The target is a pilus assembly protein from the Moraxellaceae, and the binder is a nanobody. The site is a mostly hydrophobic surface where a few strands meet neighbouring loops and helices, with polar groups around its edge.

The target sequence is: MQPPRPGGIINFPIREISNLQSCYMPFVLGGGLFIPSNRPVVLGDDVFVVTSLPESSERIPLTGKVIWISHRASGTRPAGFAIQLLGEEGIKFKNAAEKLLVGKLSSANPTFTL

The starting nanobody is: QVQLVESGGGLVQAGGSLRLSCGASGTISDFPFVGWYRQASGKQRELVASITDFGVANYADSVKGRFTISRDNAKNTVYLQMNSLKPEDTAVYYCKANEGPGAWSDYYWGQGTQVTVSS

Every structure and every change in binding described here is a computational prediction rather than an experimental observation. Numbering runs sequentially along each chain, not by an antibody scheme. All changes are in the nanobody, and each step modifies the incumbent, the best design so far.

We begin in CDR2, with glutamine in place of Thr52 and valine in place of Asn58. Thr52 hydrogen-bonds to the backbone of target Ile67 and lies against Ile67 and Trp68, while Asn58 touches target Leu29 and hydrogen-bonds to Gln84. With this pair included, the binder is predicted to fall far short of the incumbent. No reliable pose emerges. Valine cannot make the side-chain hydrogen bond and glutamine may be too long for its own, but either could be responsible.

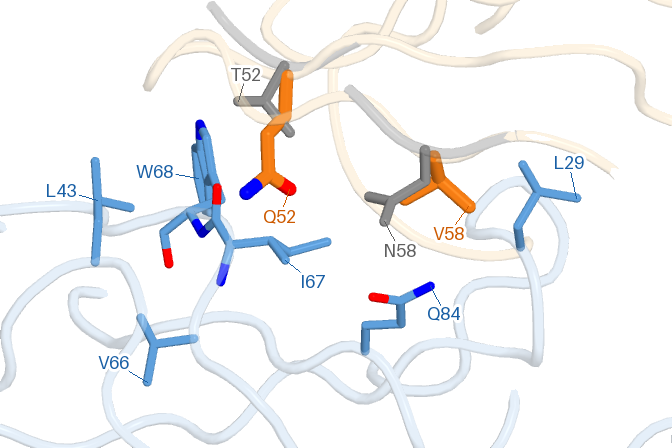
Gln52 and Val58 laid onto the earlier pose near target Leu29, Ile67, Trp68 and Gln84, with old side chains gray, new ones orange and target residues blue. Dashes in these pictures mark polar contacts in a single prediction; the discussion ignores those that don't recur across predictions.

The next step puts tryptophan in place of Asn98 and leucine in place of Gly102, both in CDR3. Asn98 rests on target Phe27, and Gly102 skims the target from Gln21 to Met25, along with Phe27. Predicted binding trails the incumbent's by a wide margin. The model cannot place this variant with confidence, perhaps because so much added bulk will not fit under the loop.

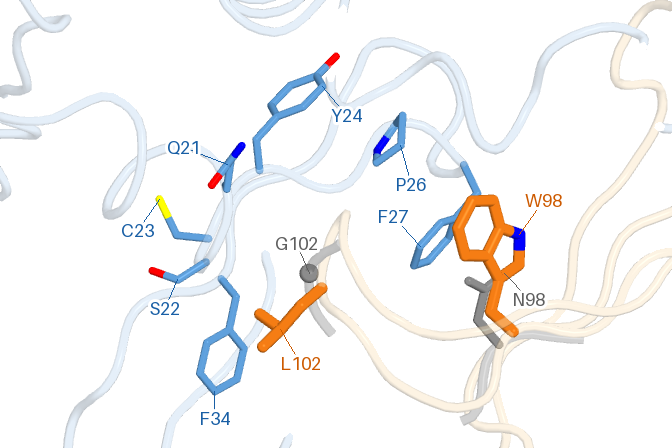
Trp98 and Leu102 beside target Gln21, Tyr24, Phe27 and Phe34.

Now take tyrosine in place of Phe54 and glycine in place of Val56. Phe54 packs against target Leu43, Trp68 and Ile69, and Val56 against Leu43 and Ile67. According to the model, the pair greatly decreases binding. The pose is uncertain; losing the valine's hydrophobic cover is a plausible cause, though the added hydroxyl could also matter.

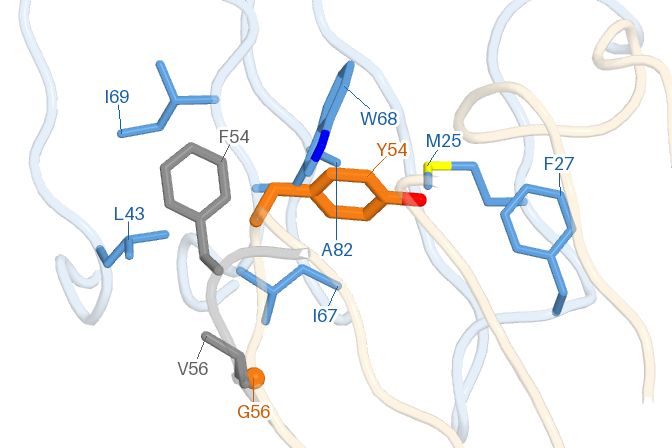
Tyr54 and Gly56 laid onto the earlier pose near target Leu43, Ile67, Trp68 and Ile69.

Another step tries tyrosine in place of Phe33, whose CDR1 ring sits among target Met25, Phe27 and Trp68, with methionine in place of Phe54, the contact to Leu43, Trp68 and Ile69. The prediction is a large setback, with no dependable pose. A hydroxyl may be costly in the nonpolar surroundings of position 33, but the methionine is not cleared.

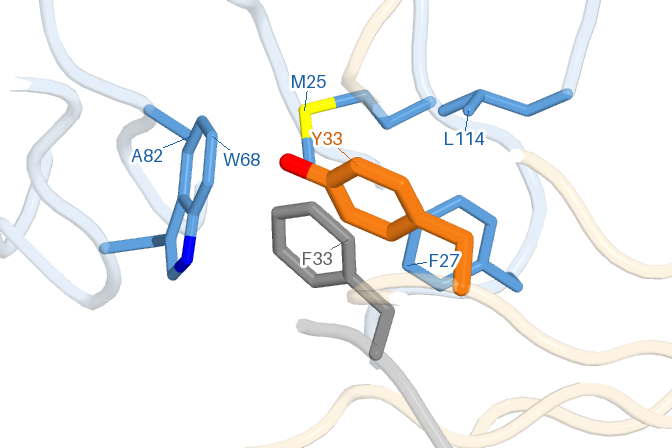
Tyr33 with target Met25, Phe27 and Trp68.

Then comes leucine in place of Phe33, the ring against Met25, Phe27 and Trp68, and arginine in place of Tyr107, which only grazes target Phe112. As long as both are present, the binder is expected to underperform the incumbent badly, and no convincing complex forms. Leucine is hydrophobic but lacks a flat aromatic face, and since position 33 has much more contact to lose, it is the likelier culprit.

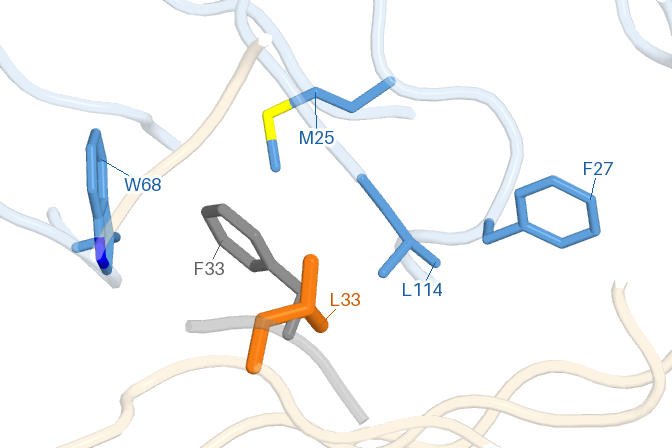
Leu33 with target Met25, Phe27 and Trp68.

Next are threonine in place of Asp53, which hydrogen-bonds to target Trp68, and serine in place of Ala103, whose backbone pairs with that of target Gln21. Computed binding falls far below the incumbent's. Ser103 keeps the backbone bond and packs against Gln21, whereas Thr53 hardly reaches Trp68. That points toward the lost aspartate hydrogen bond, without isolating it.

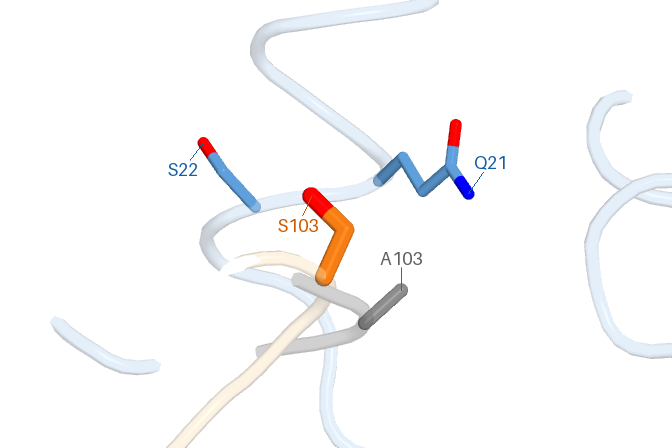
Ser103 beside target Gln21 and Ser22.

Consider aspartate in place of Phe54 and glycine in place of Trp104. The phenylalanine covers target Leu43, Trp68 and Ile69, and the tryptophan leans on target Gln21. In the model, this leaves binding about where it was. The nanobody adopts a different pose, however, and neither new residue holds a steady contact, so the result says little about their fit in the original arrangement. The incumbent stays.

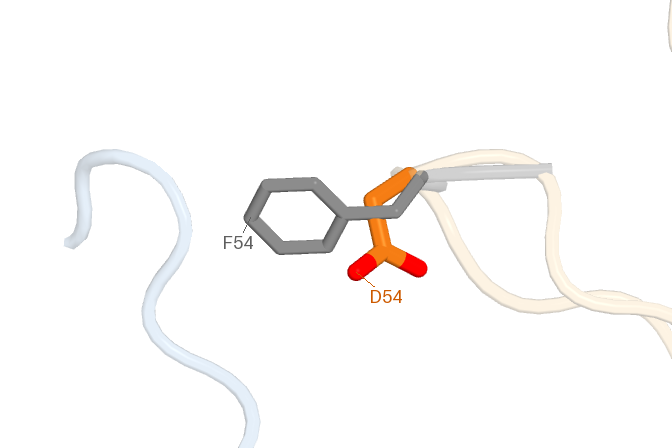
Asp54, with the old binder laid onto the new pose and no target residue close enough to draw.

The following step has aspartate in place of Asn58, the partner of target Leu29 and Gln84, and aspartate in place of Glu99, which just brushes target Arg77. The predicted result is an improvement, and this becomes the incumbent. Asp58 keeps both contacts, Asp99 has no consistent one, and the binder's Thr52 no longer packs on Trp68. A carboxylate may accept the hydrogen bond from Gln84 better than an amide does, but the contacts alone do not explain the gain.

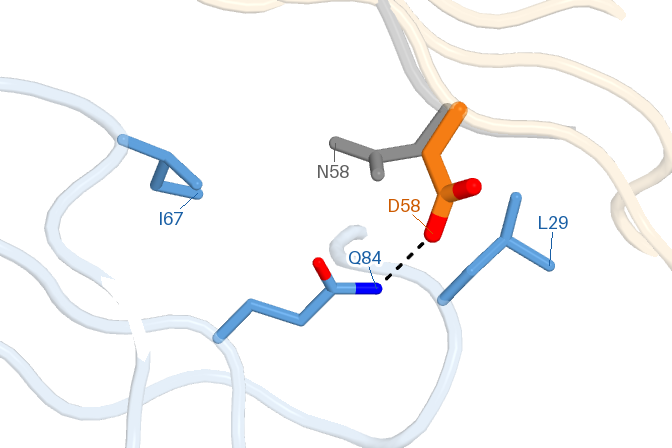
Asp58 with target Leu29, Ile67 and Gln84.

On that background we have alanine in place of Val56, now touching target Ile67, and leucine in place of Asp58, which meets Leu29 and hydrogen-bonds to Gln84. With these included, the binder is predicted to underperform the incumbent. Ala56 still touches Ile67, Leu58 lies against both partners without the hydrogen bond, and the binder's Trp104 loses a backbone bond to Gln21. Thinner packing at 56 or the missing polar contacts could account for it.

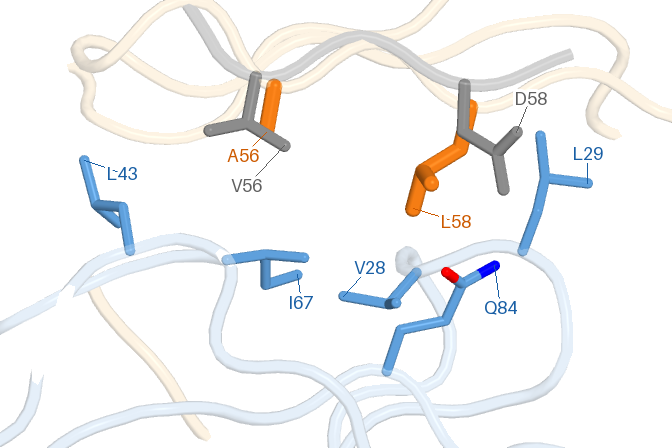
Ala56 and Leu58 near target Leu29, Leu43, Ile67 and Gln84.

Leucine in place of Asp58, again at Leu29 and Gln84, is next paired with valine in place of Tyr59, a glancing neighbour of Leu29. Modelled binding resembles that of the incumbent, which is retained. Leu58 packs as before, Val59 remains peripheral, and the binder's Thr52 regains Trp68. Packing can apparently stand in for the hydrogen bond at 58, which makes Ala56 the likelier liability in the previous step, unless Val59 is compensating here.

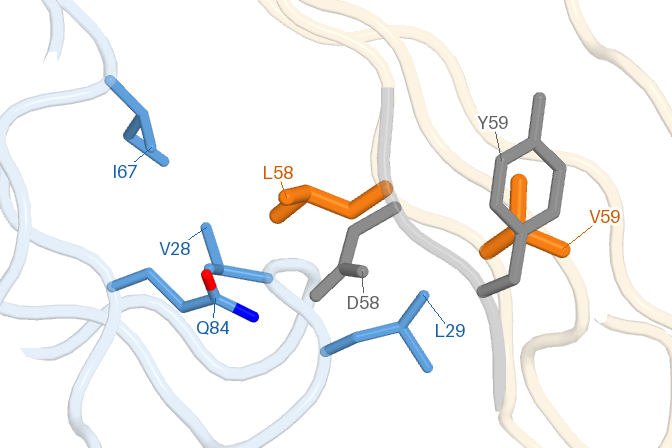
Leu58 and Val59 near target Val28, Leu29 and Gln84.

Now it is lysine in place of Asp58, the Leu29 and Gln84 contact, and isoleucine in place of Ala103, which in the incumbent packs on target Gln21 and makes backbone bonds to Gln21 and Tyr24. According to the model, these decrease binding. Lys58 still hydrogen-bonds to Gln84, and Ile103 adds packing on target Pro26 and Leu101, but the backbone bonds from 103 to Tyr24 and from the binder's Trp104 to Gln21 disappear. The branched side chain may disturb the loop's backbone pairing, though the charge reversal at 58 could contribute.

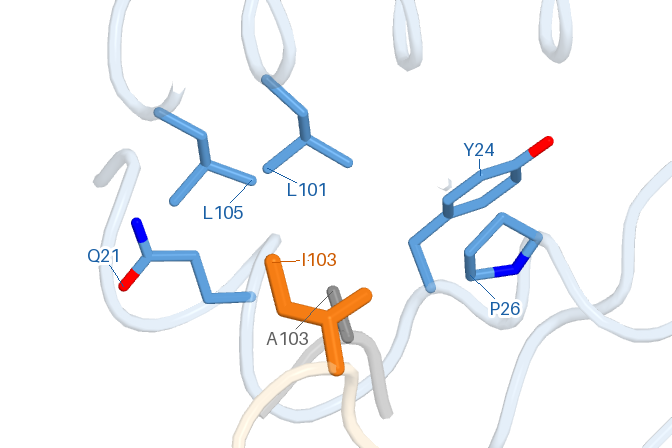
Ile103 among target Gln21, Tyr24, Pro26 and Leu101.

In CDR1, a step puts isoleucine in place of Pro32, which rests on target Trp68, and methionine in place of Phe33, which contacts Met25, Phe27 and Trp68. The computed verdict is a severe setback, without a trustworthy pose. Trading two rings for more flexible residues may cost both loop shape and aromatic packing.

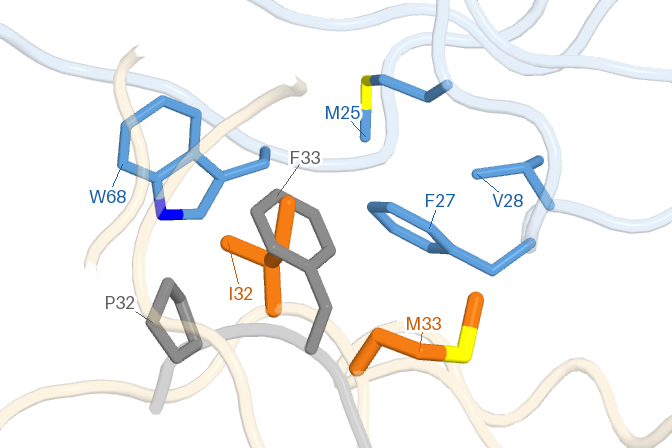
Ile32 and Met33 near target Met25, Phe27 and Trp68.

Back in CDR2, we have asparagine in place of Thr52, which hydrogen-bonds to the backbone of target Ile67, and arginine in place of Tyr59, at the fringe of Leu29. Carrying both, the binder is expected to outbind the incumbent, and it takes over. Asn52 keeps the hydrogen bond and packs on Trp68, Arg59 stays marginal, and the backbone of the binder's Asp99 gains a bond to target Arg77. A compact amide seems well matched to this backbone, although the two changes cannot be separated.

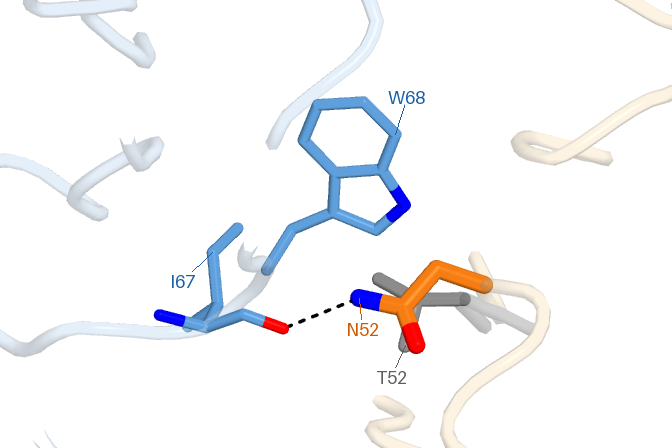
Asn52 with target Ile67 and Trp68.

Next come glycine in place of Phe54, which lies on Leu43, Trp68 and Ile69, and glutamate in place of Asp58, which touches Leu29 and bonds to Gln84. Predicted binding lags far behind the incumbent's. Gly54 makes no lasting contact and Glu58 keeps only Leu29. The binder's Asp99 also loses Arg77, while its Tyr107 picks up Phe112. Weakening CDR2 at two points together probably outweighs that gain.

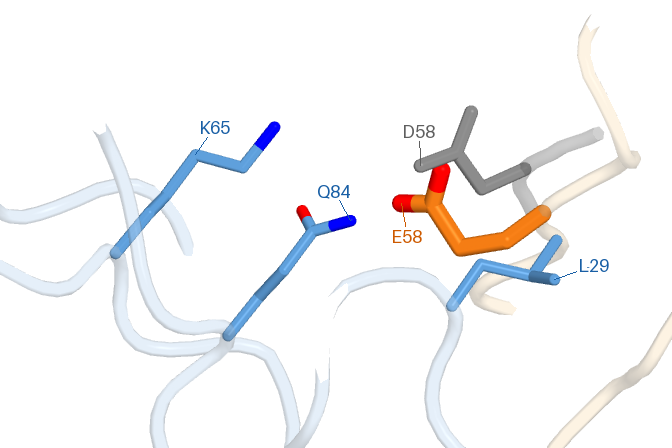
Glu58 near target Leu29, Lys65 and Gln84.

Then we try alanine in place of Pro32, which sits on target Trp68, and phenylalanine in place of Tyr107, which has no steady partner in this incumbent. The model has binding decrease. Ala32 still touches Trp68 and Phe107 remains unengaged; elsewhere the binder's Phe33 gains target Val28 and its Trp109 loses target Thr113. The contacts give no clear explanation, though proline's rigidity may help hold CDR1 in shape.

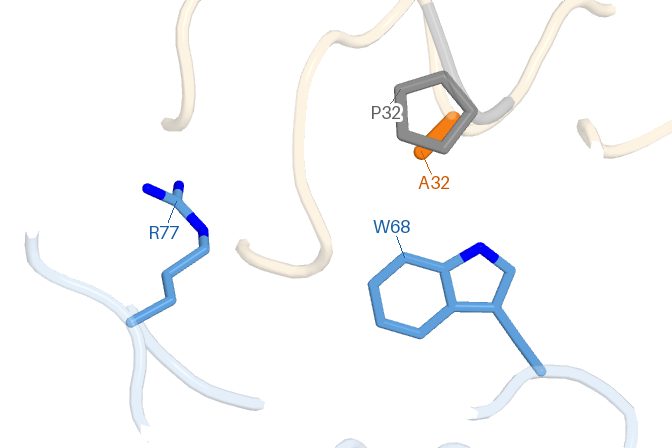
Ala32 with target Trp68 and Arg77.

Another pairing is glutamine in place of Phe54, the ring over Leu43, Trp68 and Ile69, and glycine in place of Trp104, which now packs on target Gln21 and Leu105. The prediction comes out as an improvement, and both changes are carried forward. Gln54 still packs on Trp68 and Ile69 and adds a hydrogen bond to the Ile69 backbone, while the binder's Val56 picks up Leu43. Gly104 pairs its backbone with Gln21, though neighbouring Ala103 stops packing there. Glutamine has the length to pack and an amide to bond, a combination the aspartate tried earlier with Gly104 lacks. That comparison is suggestive only, since both background and pose differ.

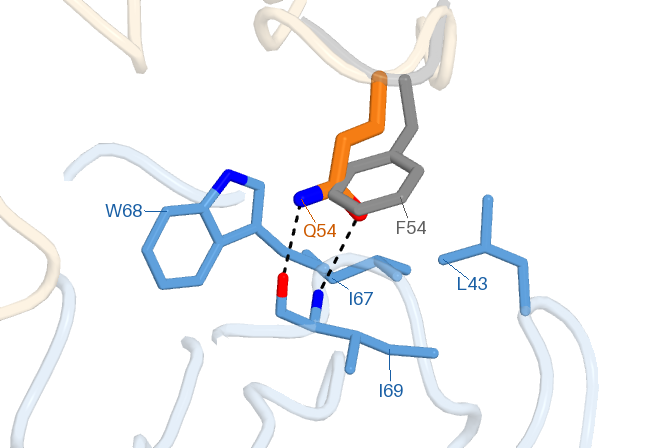
Gln54 with target Leu43, Trp68 and Ile69.

Now take serine in place of Lys96, which skirts target Thr113 and Leu114, and arginine in place of Tyr107, which in this incumbent hydrogen-bonds to target Asn109 and packs on Phe112. With these, the binder is predicted to track the incumbent closely, and does not replace it. Ser96 has no stable contact and Arg107 merely grazes target Phe27 and Leu114. This edge appears forgiving, which strengthens the suspicion that Leu33 caused the earlier loss alongside Arg107.

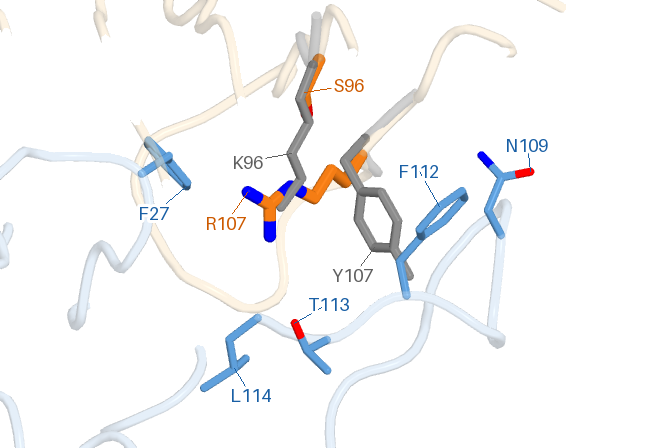
Ser96 and Arg107 near target Phe27, Asn109, Phe112 and Leu114.

Within CDR3, a step places glycine in place of Pro101 and asparagine in place of Gly102. The proline nestles against target Met25, Phe34, Trp68 and Arg77, and the glycine runs lightly along Gln21 to Tyr24 and Phe27. Computed binding drops far below the incumbent's. The pose shifts, leaving Gly101 barely reaching Trp68 and Arg77, and Asn102 barely reaching target Thr76 and Arg77. The binder's Ala103 loses both backbone bonds and its Gln54 loses packing on Ile69. The proline-glycine pair probably sets the turn that seats this loop.

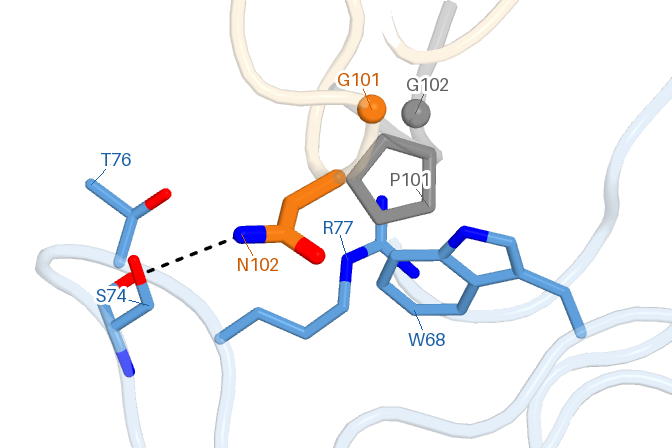
Gly101 and Asn102 near target Trp68, Thr76 and Arg77, with the old binder laid onto the new pose.

The best design overall carries Asn52, Gln54, Asp58, Arg59, Asp99 and Gly104. It is predicted to bind far better than the starting nanobody, with a confidently modelled interface.

Its sequence is: QVQLVESGGGLVQAGGSLRLSCGASGTISDFPFVGWYRQASGKQRELVASINDQGVADRADSVKGRFTISRDNAKNTVYLQMNSLKPEDTAVYYCKANDGPGAGSDYYWGQGTQVTVSS

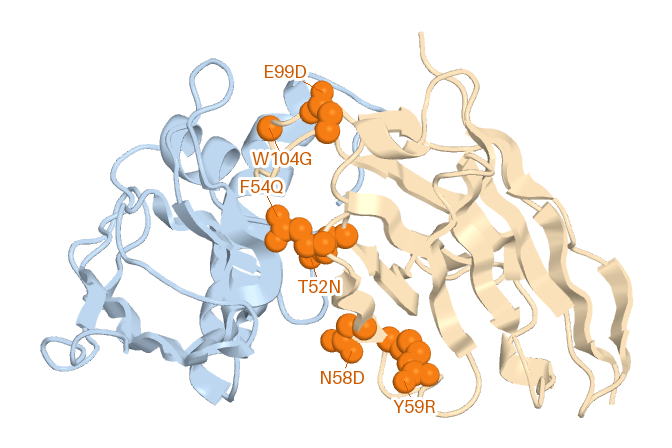
The whole final complex, with the target pale blue, the binder pale orange and the side chains that differ from the start as orange spheres.

What the predictions favor against this target is a hydrophobic core bordered by well-placed hydrogen bonds, bearing in mind that changes were always judged in pairs. The target's Met25, Phe27 and Trp68 are best served by the binder's Phe33 and the prolines at 32 and 101, with framework Leu47 and small Asn98 also covering Phe27. Along the target's Ile67, Trp68 and Ile69, the binder does well with asparagine at 52 and glutamine at 54 bonding to backbone, aspartate at 53 bonding to Trp68, and valine at 56 covering Leu43 and Ile67. Position 58 suits aspartate facing Gln84, with leucine tolerated. Small residues at binder positions 102 to 104 appear to let the loop pair with the backbone of target Gln21 and Tyr24, while 59, 96 and 107 look more permissive. The predictions argue against replacing Phe33 or either proline, shrinking Val56, stripping the side chain from 54, or adding bulk at 98, 102 or 103.